Designing a minibinder against RatA

The target is the ribosome-associated toxin RatA of the RatAB toxin-antitoxin module from Nocardiopsis aegyptia.

Target sequence: MPTVTTSHTSGASPEEVWEALLDSESYAGYMDEVREIKVISWEGDRRVSRWSVLLKGSELEWEEEESIDTARKRIDFHQTEGDLAYFTGYWQVTAVPEGTNAQLHVEFDIGIPMMSDMLNPVAARALEDNSQAILRRLGTRARDASEVGK

Starting binder sequence: SAPRMIYRFNKLLGGFKGQQTEKIDKQLEQGIINEEQKAELLKEVEAEAAVIEAIFYKKLAEYLAQ

A model of the two together, with the target as the first chain:
């Protein structure tokens, strides 16, 4: 099963990064990679969201279940229905001396097994590039929101 | 299933062609290429897509035959 793990360290505080991470419906306003996110339901630490993302020209749509652990600053998620056969992973926010590290880990299966050798490396690279851009924009947003709100 | 695999493949192939077309349009807008060059590049995108599609259907037929 192919996996992608990416991270980004920003100068924003862990609380600022976590707040930005949770505000997922805002992503489309400042992330070119995200077309739309809609929170369908949120009950306690359980959230259901519908995502639309642009991956190397392809619009991917899915719905995912999210388990939110505010004490650990972690969100675990898995696709409940969508364009890929399998999509699961986690976000982890961690305090570091320079500020905050945000990590995104995904594991996926495109669902075209006869094309796996051709498509998996391309998909993994595309997911890595998108994930890195998302994490960078998240960190910048967290820091800019703090500065502007002053 | 075969219909779901075809759906997924067509979505990915359509995205590829769209991204290449957008890149070519930007090159024309920036003056890097002219209209004749754009037309030739678009032909190459369609030819490349046709090759990838042929590979997919050949492999799909082999997959379904096992």

Nothing here was measured in a lab: the structures and the effects on binding are all computational predictions.

Trial 1 makes Gly15→Ala and Phe16→Trp in the binder's first helix. The variant is predicted to bind far less tightly than the starting design, which remains the baseline. Originally, Gly15 grazes target Lys56, Gly57 and Ser58, and Phe16 grazes that same lysine. The variant cannot be placed reliably on the target. Added bulk is a possible cause, but this trial cannot separate the substitutions.

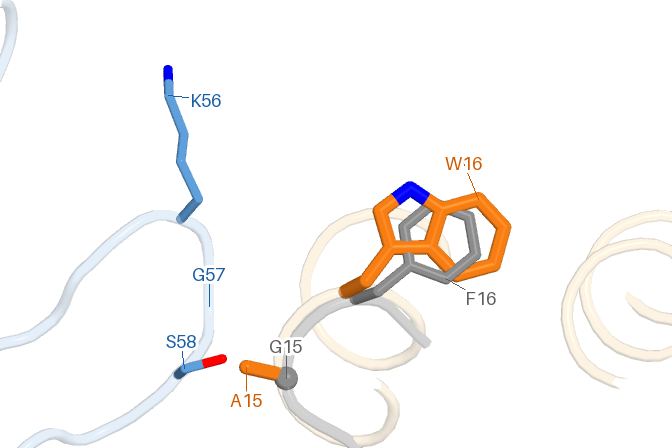
Gly15→Ala and Phe16→Trp laid onto the earlier pose, with old side chains gray, new ones orange, and target Lys56, Gly57 and Ser58 blue. Dashes in these pictures mark polar contacts in a single prediction; a bond that most other predictions lack is treated as absent in the text.

Trial 2 pairs Leu12→Asn with Gly15→Ser, also in the first helix. As far as predicted binding goes, the pair is about neutral and is not kept. Leu12 lightly touches target Ser58, Ile110, Ile112 and Leu119, whereas Asn12 hydrogen bonds to target Glu59, and Ser15 has no lasting contact. The binder sits differently, so this does not show that the mostly greasy patch accepts a polar residue.

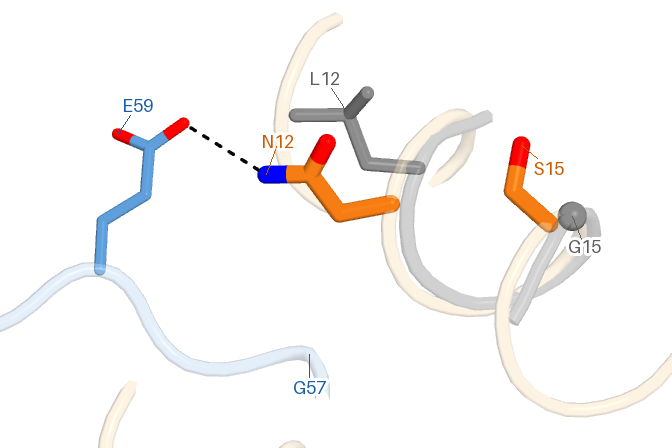
Leu12→Asn and Gly15→Ser near target Gly57 and Glu59, with the old binder laid onto the new pose.

Trial 3 combines Arg8→Ile in the first helix with Lys58→Val in the second. In their presence, modelled binding appears enhanced, and both enter the baseline. Arg8 hydrogen bonds to the target backbone at Asp83 and Gly111 and lies against Ala85, Gly111 and Ile112. Ile8 simply rests on target Asp83 and Ile112. Binder position 58 stays clear of the target either way. Elsewhere, binder Phe9 gains target Met115, while binder Ile55 loses target Met118. It is tempting to credit the residue at the interface, but neither substitution is isolated here.

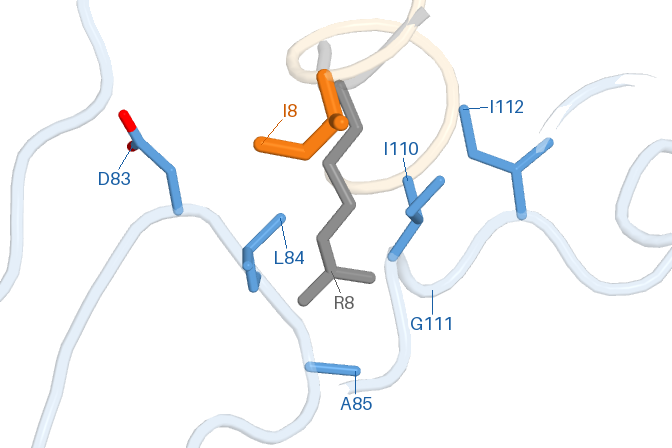
Arg8→Ile beside target Asp83, Ala85, Gly111 and Ile112.

Trial 4 is Phe16→Gln. Should the binder carry it, affinity is expected to fall sharply, so Phe16 stays. The phenylalanine only brushes target Lys56, and the glutamine only brushes target Val122, which hardly explains such a loss. Binder Tyr7 also loses its hydrogen bond to target Asp83, and binder Ile55 replaces Phe9 against target Met115. The ring may therefore help seat the helix.

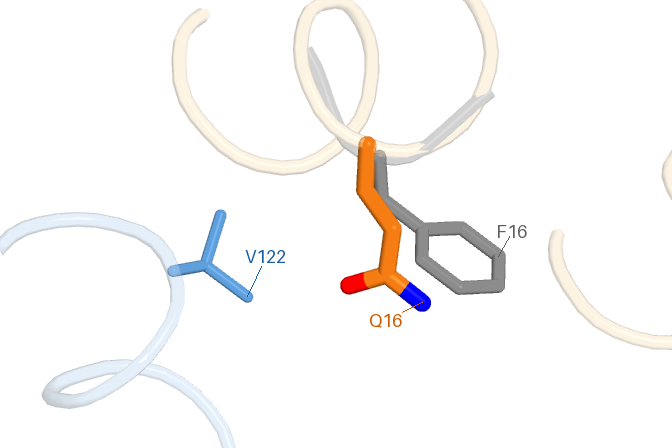
Phe16→Gln near target Val122, with the old binder laid onto the new pose.

Trial 5 makes Gly15→Ala by itself. Binding-wise, the variant is predicted to be greatly improved, and it becomes the baseline. Where glycine skims the surface, the added methyl group settles against target Lys56. Binder Leu12 now presses on target Ile110 and Leu119, and binder Phe9 moves from target Met115 to Leu119. Alanine favors a helix more than glycine does, so it plausibly steadies this segment while filling a small gap. That points to Trp16, alone or in combination, as the likely problem in trial 1.

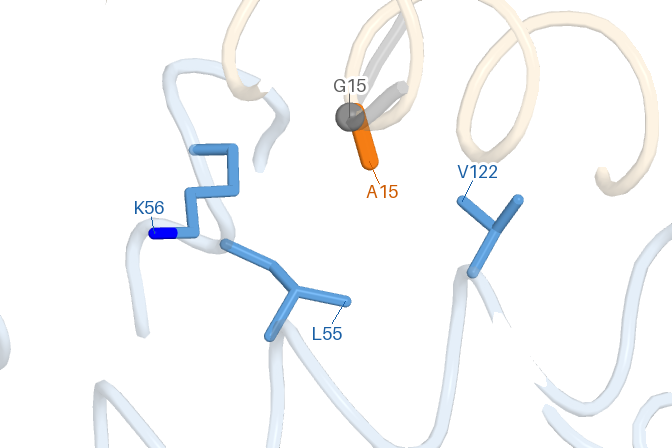
Gly15→Ala near target Leu55, Lys56 and Val122, with the old binder laid onto the new pose.

Trial 6 is Leu12→Asp. Taken alone, it gives a variant predicted to bind far less tightly than the baseline, and it is dropped. Leu12 sits against target Ile110 and Leu119, while the aspartate variant has no dependable placement. The likely cost is burying a negative charge among hydrocarbon side chains that cannot replace the water around it.

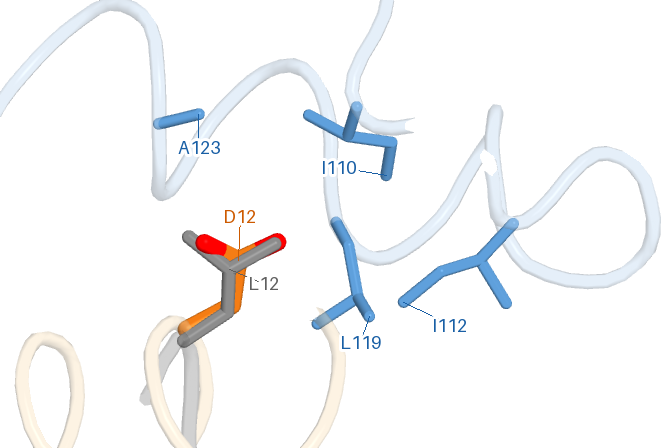
Leu12→Asp laid onto the earlier pose, near target Ile110, Ile112, Leu119 and Ala123.

Trial 7 is Ile8→Val. As far as computed binding goes, this is neutral, and Ile8 stays. The shorter valine still reaches target Ile112 but no longer Asp83, which also loses its hydrogen bond from binder Tyr7. A smaller branched side chain seems sufficient here, and the tyrosine bond looks dispensable.

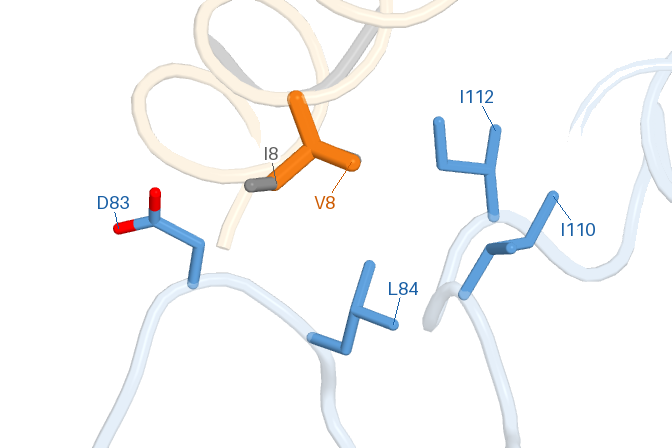
Ile8→Val beside target Asp83, Leu84, Ile110 and Ile112.

Trial 8 is Tyr63→Thr, near the end of the second helix. In its presence, predicted binding appears unaffected, and the baseline stands. The tyrosine covers target Pro113 and Met114, while threonine reaches only Met114. Binder Leu60 also comes away from that methionine, and binder Gln19 gains target Val122. This part of the target loop apparently does not need a large ring over it.

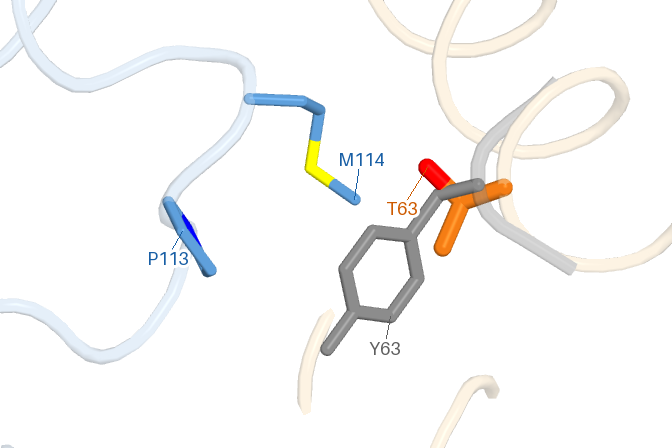
Tyr63→Thr beside target Pro113 and Met114.

Trial 9 is Lys11→Gln, in the first helix. Should the binder carry it, its predicted affinity drops steeply, so Lys11 stays. The lysine forms a salt bridge with target Asp83, lies along target Glu59 and hydrogen bonds to its backbone, and has a backbone hydrogen bond with target Ser58. Glutamine engages only that serine. Binder Tyr7 switches from target Asp83 to the Glu59 backbone, binder Arg4 leans on Asp83, and binder Phe9 leaves target Leu119. A long, positive side chain probably matters because it can span the target's strand and its acidic loop residue.

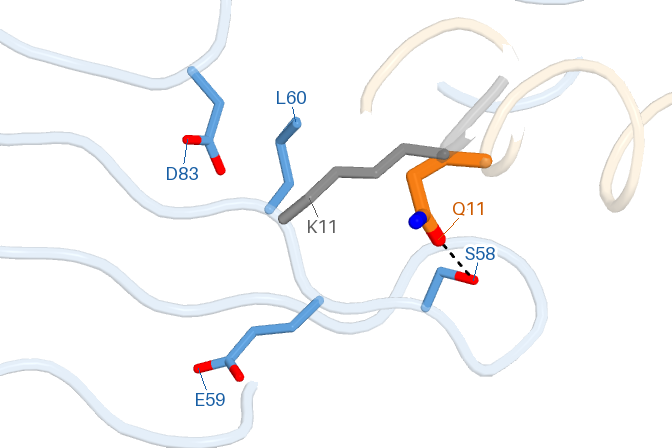
Lys11→Gln beside target Ser58, Glu59, Leu60 and Asp83.

Trial 10 is Arg4→Lys, early in the first helix. Binding-wise, the variant is modelled as essentially unchanged, and it is not adopted. Arginine hydrogen bonds to the target backbone at Gly82, Asp83 and Leu84. Lysine keeps the Gly82 bond and rests against Asp83, which again loses its bond from binder Tyr7. With the charge preserved, arginine's wider network seems to add little.

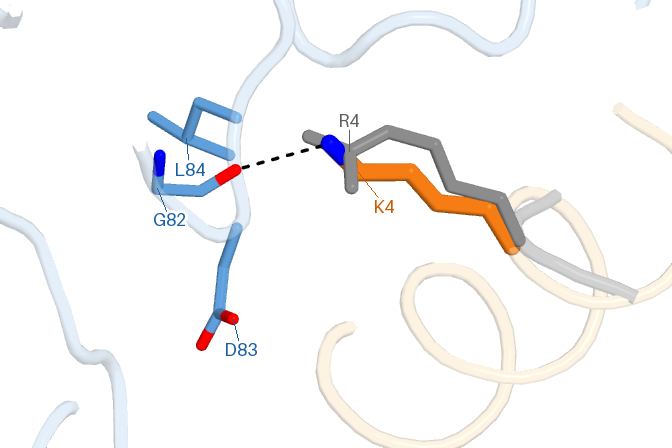
Arg4→Lys beside target Gly82, Asp83 and Leu84.

Trial 11 is Gln19→Leu, farther along the first helix. On its own, it is predicted to tighten binding, and it joins the baseline. Glutamine touches target Lys56 and hydrogen bonds to the backbone of target Val122. Leucine gives up that bond and nestles among target Lys56, Val122 and Arg125. Lysine and arginine have long hydrocarbon stems, so this site is probably more hydrophobic than its charges suggest.

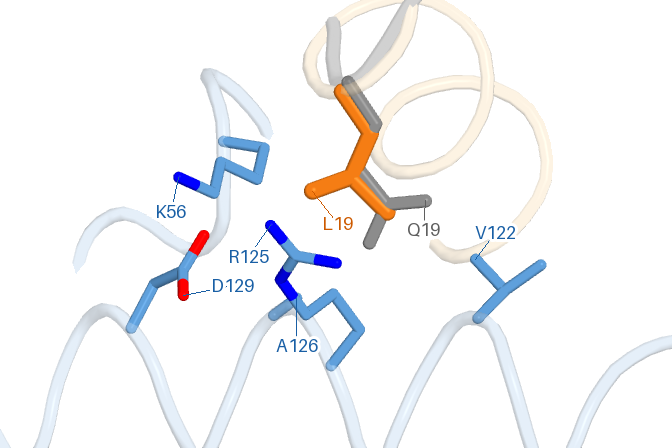
Gln19→Leu beside target Lys56, Val122 and Arg125.

Trial 12 is Ile55→Arg, in the second helix. As far as predicted binding goes, it is neutral, and Ile55 stays. Isoleucine lies against target Met115 and Met118, whereas arginine makes no persistent contact. Losing that packing at so little cost suggests it is peripheral.

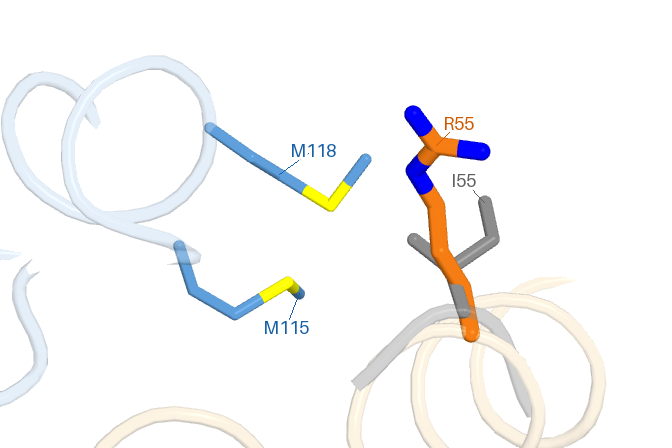
Ile55→Arg near target Met115 and Met118.

Trial 13 is Ala15→Thr. With it present, computed binding appears much the same, so Ala15 stays. In this baseline, alanine only brushes target Leu55, Lys56, Ser58 and Val122. Threonine fits more closely against Leu55, Lys56 and Val122, hydrogen bonds to the Leu55 backbone, and adds a backbone hydrogen bond with Ser58. Its lower helix propensity and the cost of burying a hydroxyl may cancel those gains.

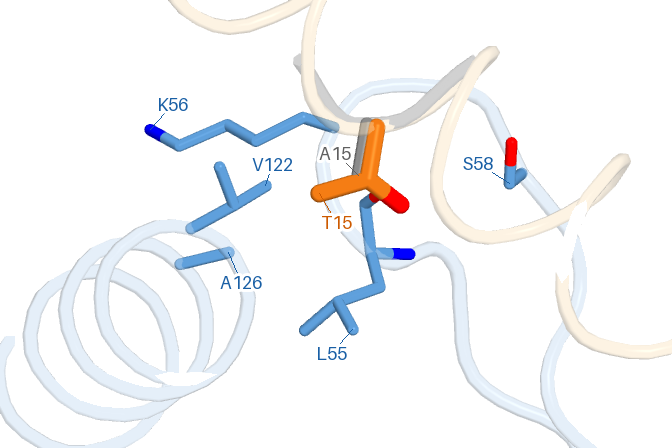
Ala15→Thr among target Leu55, Lys56, Ser58 and Val122.

Trial 14 is Ile8→Arg, restoring the starting residue. Should the binder carry it, affinity is expected to hold steady, and Ile8 is retained. Isoleucine rests on target Asp83 and Ile112, while arginine recovers its bonds to the target backbone at Asp83 and Gly111 and its packing against Ala85, Gly111 and Ile112. Neighboring contacts reshuffle, with binder Leu12 trading target Ile110 for Ala123. Isoleucine has no clear advantage here, so the gain in trial 3 may have depended on Val58 or on the earlier background.

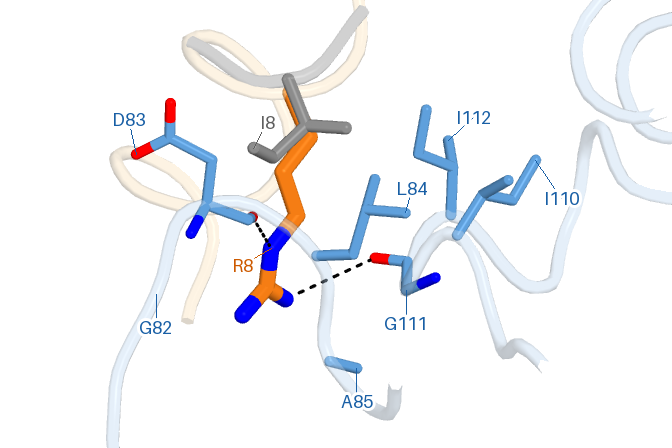
Ile8→Arg beside target Asp83, Ala85, Gly111 and Ile112.

Trial 15 combines Phe9→Asp and Gly18→Glu, both in the first helix. Binding-wise, the variant is predicted to be severely impaired, and it is discarded. In the baseline, Phe9 rests on target Leu119 and Gly18 skims target Lys56. The variant yields no trustworthy complex. Swapping a ring for a charge beside the hydrophobic patch is a reasonable suspect, though the glutamate could also contribute.

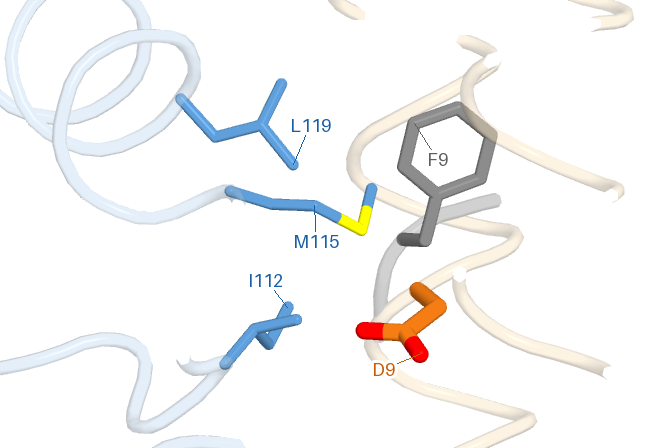
Phe9→Asp near target Ile112, Met115 and Leu119.

Trial 16 is Leu19→Ile. Taken alone, it leaves the binder predicted to hold about as tightly as the baseline, which keeps Leu19. Both isomers contact target Lys56, Val122 and Arg125. Binder Leu12 picks up target Ala123, and binder Ala15 closes on target Lys56, without evident benefit. Hydrophobic character seems to matter more here than branching.

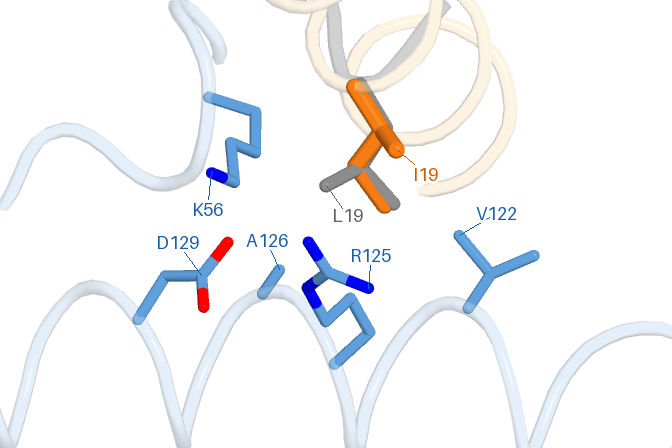
Leu19→Ile beside target Lys56, Val122 and Arg125.

Trial 17 pairs Arg4→Phe with Ala15→Leu. As far as modelled binding goes, this is strongly detrimental, and neither is kept. Phe4 leans on target Asp83 but cannot supply arginine's hydrogen bonds to the Gly82 and Asp83 backbone. Leu15 presses on target Leu55 and Ala126, in a space where alanine makes only light contact. The cause could be lost polar contacts, crowding, or both.

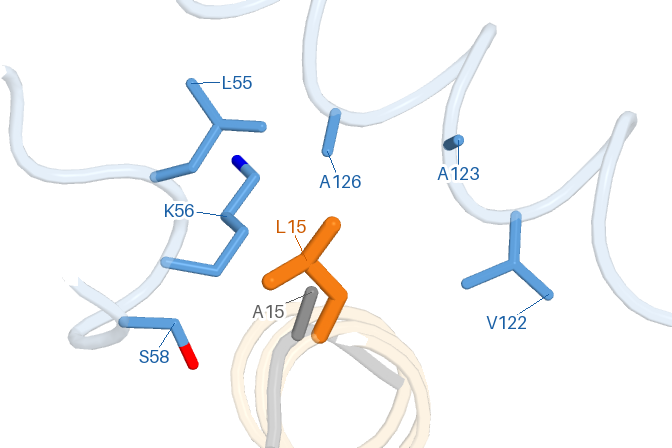
Ala15→Leu among target Leu55, Lys56, Val122 and Ala126.

Trial 18 is Gly14→Gln, in the first helix. In its presence, predicted binding appears unaffected, and Gly14 stays. Glycine grazes target Lys56 and Ser58, and glutamine lies against the serine. There seems to be room for a side chain here, but little reward for this one.

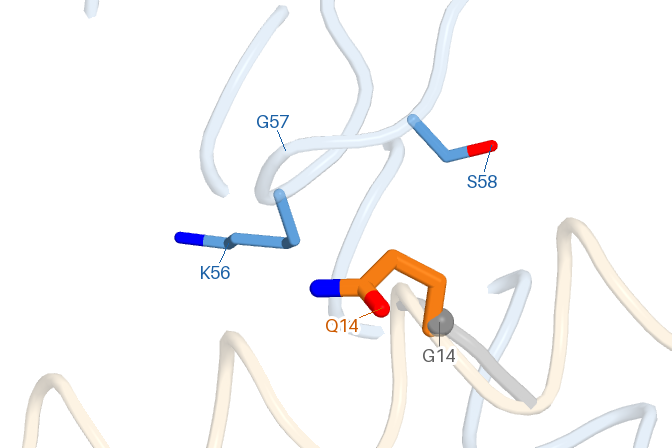
Gly14→Gln beside target Lys56, Gly57 and Ser58.

Trial 19 repeats Arg4→Lys, now with Leu19 in the binder. Affinity is expected to hold steady, so Arg4 stays. Arginine bonds to the target backbone at Gly82 and Asp83, while lysine bonds at Gly82 and rests against Asp83. As in trial 10, either positive residue seems to serve.

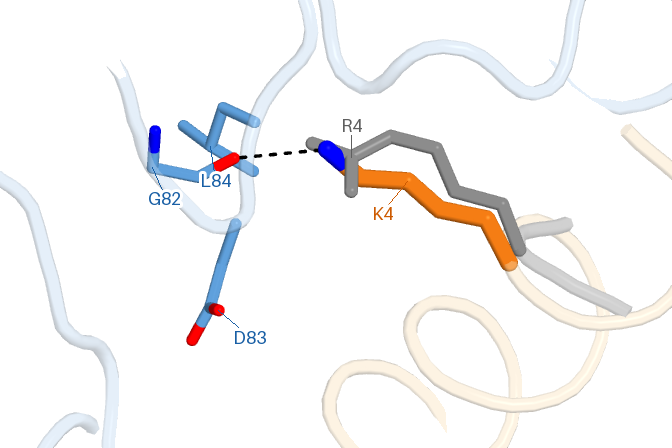
Arg4→Lys near target Gly82, Asp83 and Leu84.

The best design overall is the one from trial 11. It carries Arg8→Ile, Gly15→Ala, Gln19→Leu and Lys58→Val, has a confidently modelled interface, and is predicted to bind far better than the start.

Final binder sequence: SAPRMIYIFNKLLGAFKGLQTEKIDKQLEQGIINEEQKAELLKEVEAEAAVIEAIFYVKLAEYLAQ

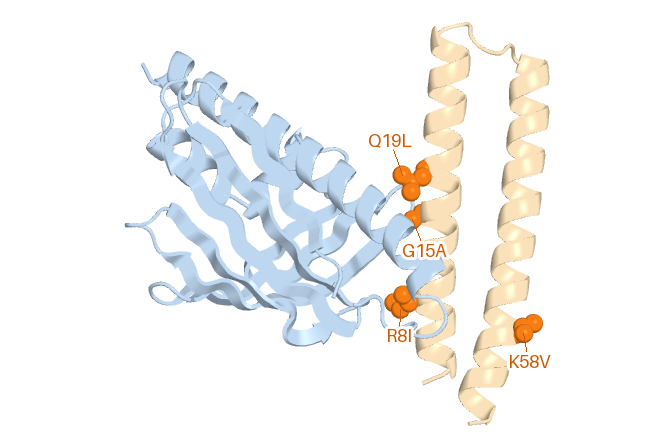
The whole final complex, with the target pale blue, the binder pale orange, and side chains that differ from the start as orange spheres.

The predictions favor a binder whose first helix carries the interface. At the polar end, they favor lysine at binder position 11, bridging target Asp83 and the Ser58 to Glu59 strand, with either arginine or lysine at position 4. In the middle, they favor Phe9 and Leu12 against the hydrophobic patch around target Ile110 and Leu119, while position 8 accepts isoleucine, valine or arginine. Farther along, they favor alanine or threonine over glycine at 15, phenylalanine at 16, which ends up against target Val122, and leucine or isoleucine at 19. The second helix covers the target's methionine-rich stretch from Pro113 to Met118 and tolerates the substitutions tried at binder positions 55 and 63.

The predictions argue against aspartate at binder position 12 and glutamine at 11 or 16. Trp16, Asp9 with Glu18, and Phe4 with Leu15 also look best avoided, although that evidence comes only from paired substitutions. Extra contacts alone often leave predicted binding where it was, and the clearest gains come from modest nonpolar side chains facing target Lys56 and Val122.